The target was an HTH luxR-type domain-containing protein from Bacillales.

Target sequence: MYLKENDFTHKPLLTKREREVFELLVQDKTTKEIAQELFISEKTVRNHISNAMQKLGVKGRSQAVVELLRMGELKL

Starting nanobody (VHH), numbered sequentially along the chain: EVQLVESGGGVVQPGGSLRLSCAASGFTFSDFPMSWVRQAPGKGPEWVSAINDDSALIYYADSVKGRFTISRDNSKNTLYLQMNSLRPEDTALYYCAKDVYYKDLDIKPISSQGTLVTVSS

All structures described here, and all gains and losses, were computed estimates rather than measurements.

The first trial made the binder replacement Pro33→Tyr, where the proline rested against the target's loop residues Phe39 and Ile40. It was predicted to be deleterious relative to the parent, meaning the best design so far. No reliable binding pose emerged, possibly because a spot suited to proline's compact ring had too little room for tyrosine.

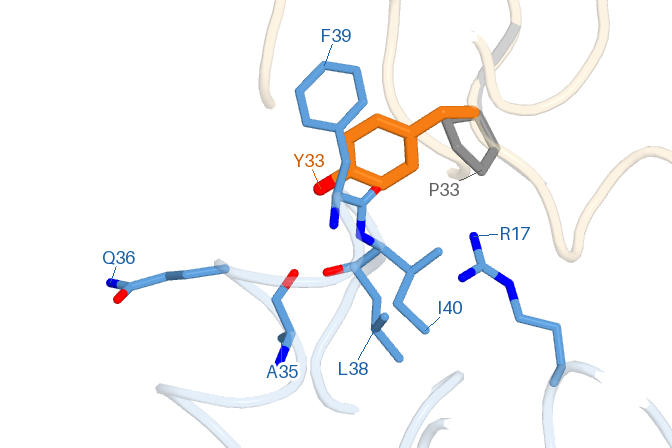
Pro33→Tyr is overlaid on the parent's pose near target Phe39 and Ile40, with the old side chain gray, the new one orange and target residues blue. In every panel, a dashed line is a polar contact in that particular model; the discussion ignores those that don't recur across predictions.

Asp53→Gly removed a binder side chain that lay against target Ile40 and Ser41 and hydrogen-bonded to Ser41, including its backbone, and to Thr44. The predicted effect was deleterious, and the binder's placement became uncertain. Glycine has no side chain to accept those hydrogen bonds, which probably accounted for the loss.

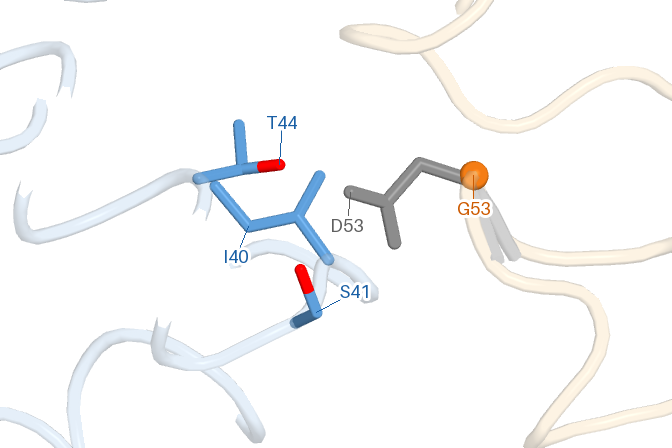
Asp53→Gly is shown on the parent's pose with target Ile40, Ser41 and Thr44.

The binder's Ala50 touched target Phe39, and Ala50→Trp exchanged its methyl group for an indole. This was predicted to be strongly deleterious. The complex could not be modelled with confidence, suggesting that the large ring crowded the space Phe39 needed.

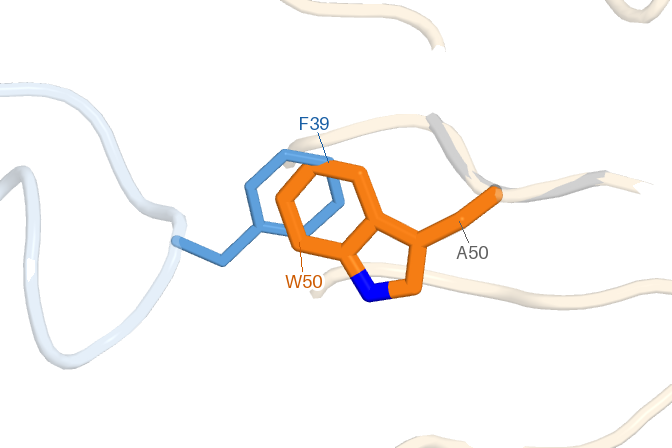
Ala50→Trp is superimposed on the parent's pose beside target Phe39.

Asp99→Tyr replaced the binder's salt-bridge partner for Arg17, a helical residue of the target. The prediction was deleterious, with no dependable pose. An aromatic ring can stack against arginine, but here that apparently did not substitute for a negative charge.

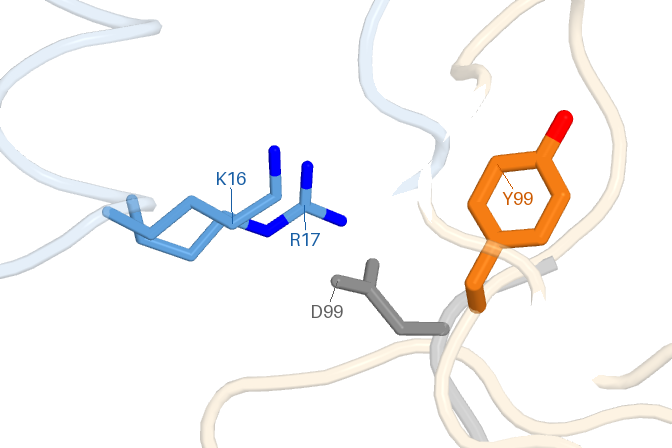
Asp99→Tyr is shown with target Lys16 and Arg17.

In Asn52→Val, a small polar binder residue lying against target Phe39 became a branched hydrophobic one. The replacement was predicted to be strongly deleterious and left the binding geometry unresolved. Because the two residues are similar in size, asparagine's polarity or shape probably mattered more than its volume.

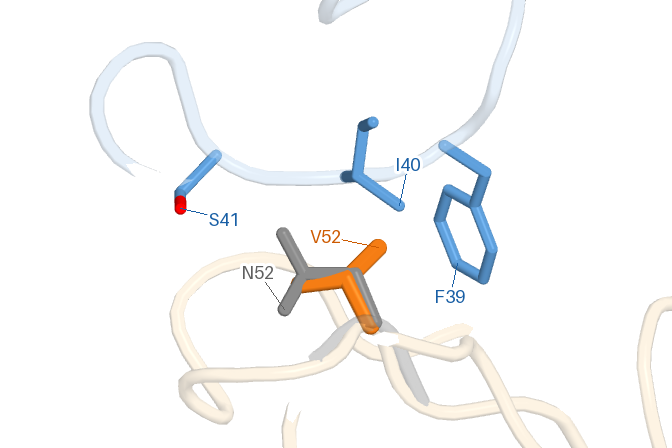
Asn52→Val is laid onto the parent's pose near target Phe39, Ile40 and Ser41.

Asp99→Trp returned to the binder carboxylate that paired with target Arg17. Tryptophan, like tyrosine, was predicted to be deleterious, and its contacts could not be assigned reliably. Both results were consistent with a need for the salt bridge, although neither separated the loss of charge from the gain in bulk.

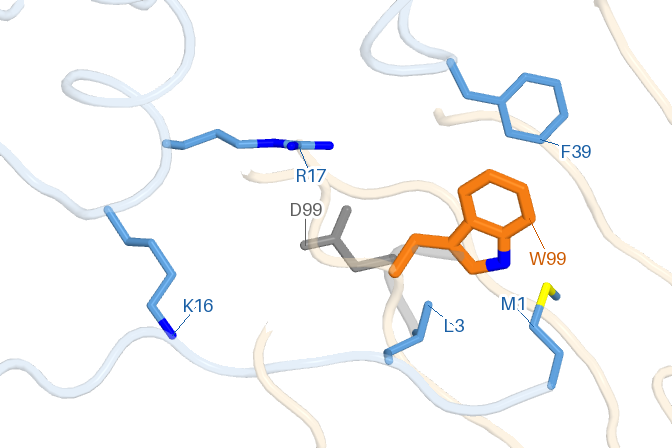
Asp99→Trp appears with target residues including Lys16, Arg17 and Phe39.

Ala50→Val/Ile51→Phe/Tyr59→Trp enlarged three binder residues around target Phe39, which Ala50 and Tyr59 pressed against and Ile51 only grazed. Together they were predicted to be deleterious. No trustworthy pose was obtained. Crowding around Phe39 was a plausible cause, but the loss could not be assigned to any one replacement.

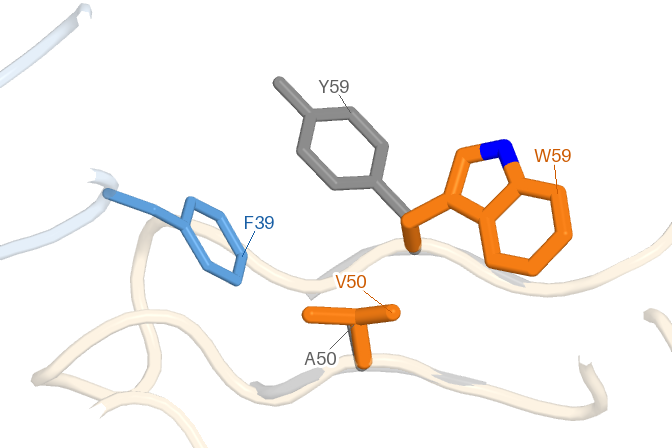
Tyr59→Trp and Ala50→Val are overlaid on the parent's pose around target Phe39.

Asn52→Leu exchanged the binder amide beside target Phe39 for a hydrocarbon of similar outline. A strongly deleterious effect was predicted, without a well-defined complex. Leucine branches at the same carbon as asparagine, so the result pointed toward the amide itself, which may have helped to hold the binder's loop in shape.

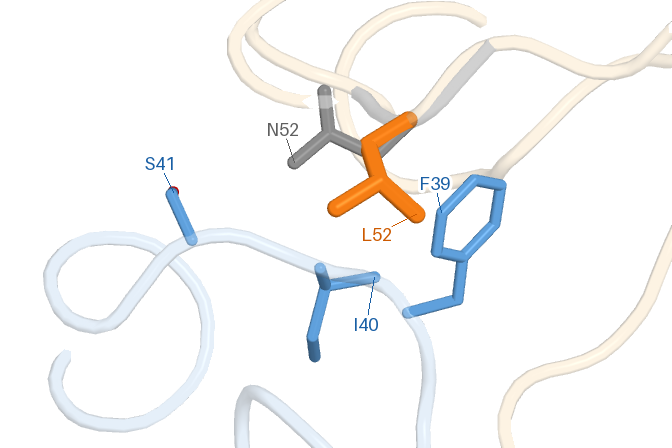
Asn52→Leu is placed on the parent's pose with target Phe39, Ile40 and Ser41.

Asp31→Arg/Phe32→Met/Asn52→Phe altered several parts of the interface at once. In the parent, Asp31 met target Thr44 and His48, Phe32 met target Arg17, and Asn52 met target Phe39. The combination was predicted to be strongly deleterious and gave no credible pose. Losing Asn52 might have been enough, given the earlier trials there, but the other replacements could also have contributed.

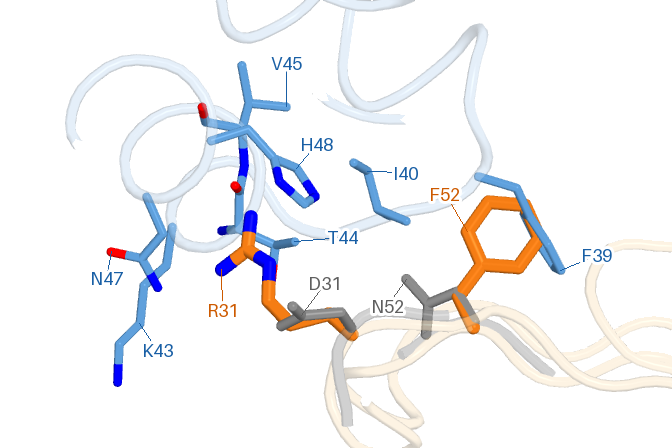
Asn52→Phe and Asp31→Arg are shown on the parent's pose near target Phe39, Ile40, Thr44 and His48.

Asp53→Val put a nonpolar side chain where the binder's aspartate touched target Ile40 and hydrogen-bonded to Ser41 and Thr44. It was predicted to be deleterious, and the variant could not be placed with confidence. Valine retained bulk that glycine lacked, so the loss with both suggested that this site needed a hydrogen-bond acceptor.

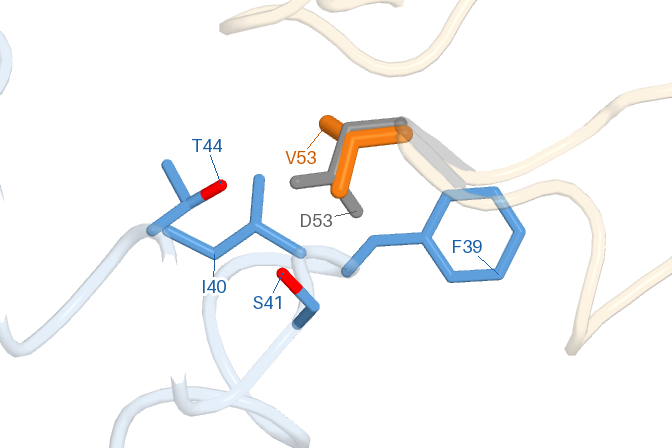
Asp53→Val is superimposed on the parent's pose beside target Ile40, Ser41 and Thr44.

Asp31→Met changed only the binder residue that sat against Thr44 and His48 on a target helix. This replacement was predicted to be beneficial. Methionine kept those contacts and also reached target Asn47. Its longer, flexible side chain probably covered the helix surface better while avoiding the cost of partly burying a charge. The Met31 variant became the parent.

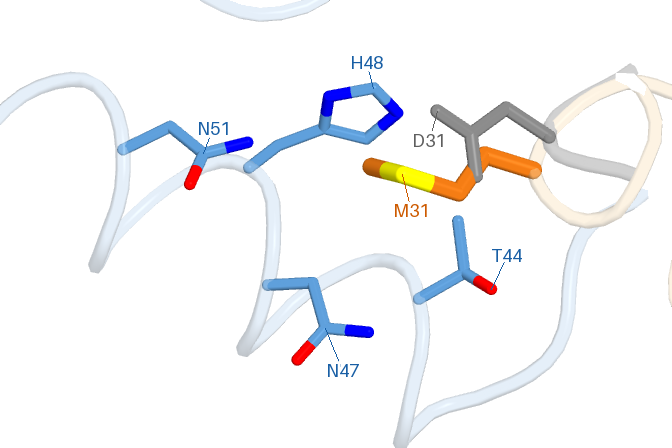
Asp31→Met is shown with target Thr44, Asn47, His48 and Asn51.

On that parent, Asn52→Ile revisited the binder asparagine next to target Phe39. The predicted outcome was strongly deleterious, with no settled binding geometry. Valine, leucine and isoleucine had now fared alike, supporting the inference that this position needed its polar amide despite having an aromatic neighbour.

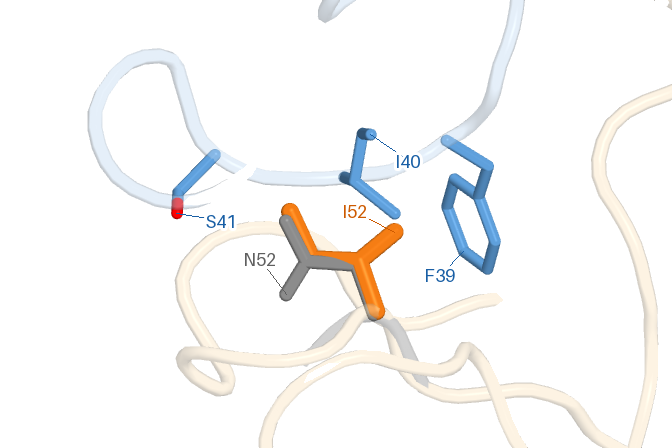
Asn52→Ile is overlaid on the parent's pose near target Phe39, Ile40 and Ser41.

Leu57→Arg introduced a long, charged side chain where the binder's leucine leaned on target Phe39. A beneficial effect was predicted. Arginine still lay against Phe39, and it also contacted target Gln36 and hydrogen-bonded to the backbone of Ala35 and Gln36. These residues lay near the end of a helix, where exposed carbonyl oxygens often suit a guanidinium group. The arginine's stem probably preserved leucine's packing while its tip added polar contacts. Arg57 was carried forward with Met31.

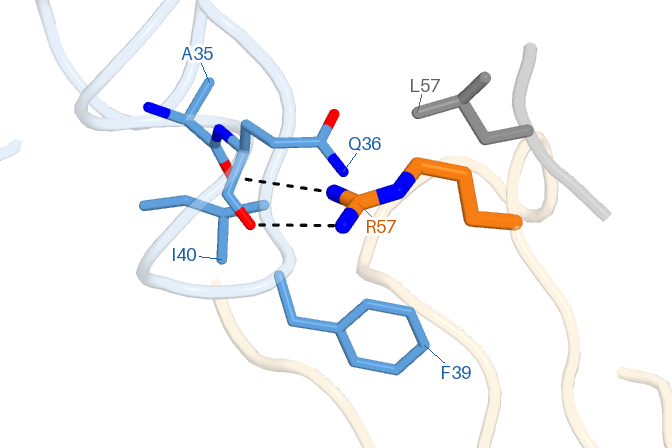
Leu57→Arg appears with target Ala35, Gln36, Phe39 and Ile40.

Met31→Leu/Ile51→Met/Tyr101→Asp came next. In the parent, Met31 covered target Thr44, Asn47 and His48, Ile51 brushed Phe39, and Tyr101 rested on target Leu38 and Phe39. The set was predicted to be deleterious. Leu31 kept Thr44 and Asn47 but lost His48, Met51 remained marginal, and Asp101 made no persistent contact with the target. Reduced packing at either 31 or 101 could have explained the result, and the trial did not separate the three replacements.

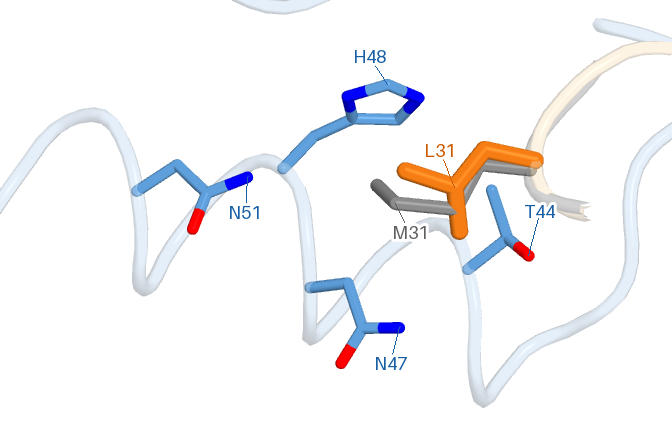
Met31→Leu is shown with target Thr44, Asn47, His48 and Asn51.

Ile51→Phe was then made alone, at a binder position with only a glancing contact to target Phe39. It was predicted to be strongly deleterious, and no reliable pose was found. So slight a contact did not explain so large an effect. This residue usually points into a nanobody's core, so the ring may have displaced neighbours such as Ala50 and Asn52. The earlier combination containing Phe51 had lost less, though against a different parent, so the cost may have depended on context.

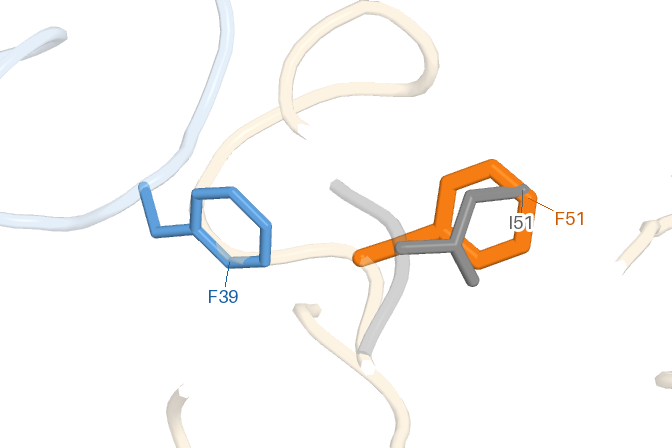
Ile51→Phe is laid onto the parent's pose beside target Phe39.

Tyr102→Arg/Ile107→Pro/Pro109→Gln changed three residues in the region of the binder's third variable loop, none of which was consistently in touch with the target. The combination was predicted to be beneficial, and all three replacements were kept. Arg102 made only a faint contact with target Glu37, while Pro107 and Gln109 made no lasting ones, so the contacts did not account for the gain. Attraction to the glutamate or a change in loop shape was possible, but no single replacement could be credited.

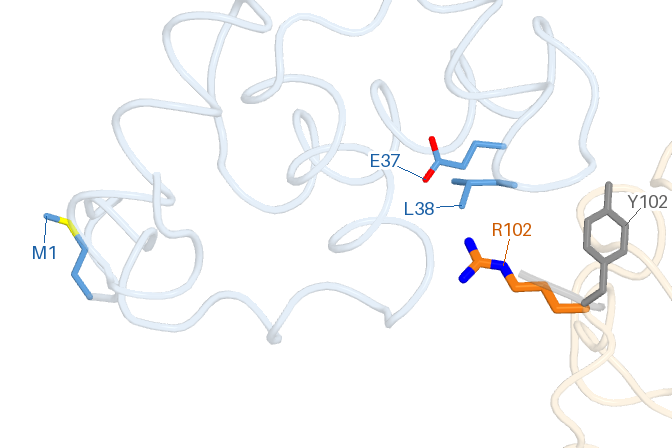
Tyr102→Arg is shown with target Met1, Glu37 and Leu38.

The best design in the series carried Asp31→Met/Leu57→Arg/Tyr102→Arg/Ile107→Pro/Pro109→Gln. Taken together, these replacements were predicted to be strongly beneficial relative to the start, and the interface was modelled with moderate confidence.

Its sequence was: EVQLVESGGGVVQPGGSLRLSCAASGFTFSMFPMSWVRQAPGKGPEWVSAINDDSARIYYADSVKGRFTISRDNSKNTLYLQMNSLRPEDTALYYCAKDVYRKDLDPKQISSQGTLVTVSS

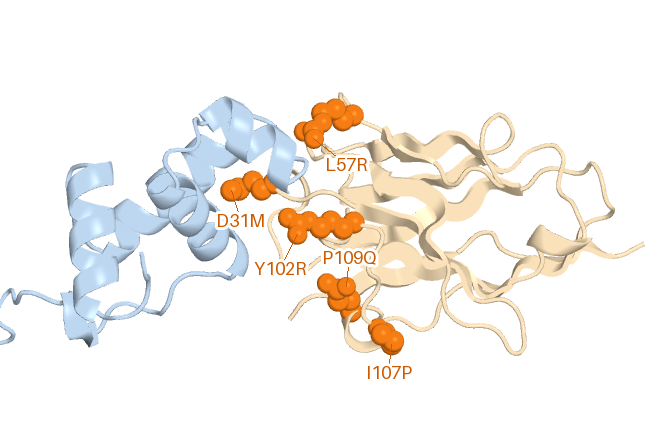
The whole final complex is shown with the target in pale blue, the binder in pale orange and the side chains that differ from the start as orange spheres.

Overall, the predictions favored a binder that closely surrounded target Phe39, using compact residues at Pro33 and Ala50, an amide at Asn52, the stem of Arg57 and the ring of Tyr101. Around that centre they favored matched polar groups: binder Asp53 for target Ser41 and Thr44, binder Asp99 for target Arg17, and the tip of Arg57 for the target backbone at Ala35 and Gln36. The binder's Phe32, Pro33 and Tyr101 also lay against Arg17. At position 31, a long, flexible, uncharged methionine suited the target helix bearing Thr44, Asn47 and His48. Arg102, Pro107 and Gln109 were supported only as a group. The predictions disfavored large aromatic residues at binder positions 33, 50 and 51, hydrophobic replacements for Asn52, and the loss of either aspartate at 53 or 99.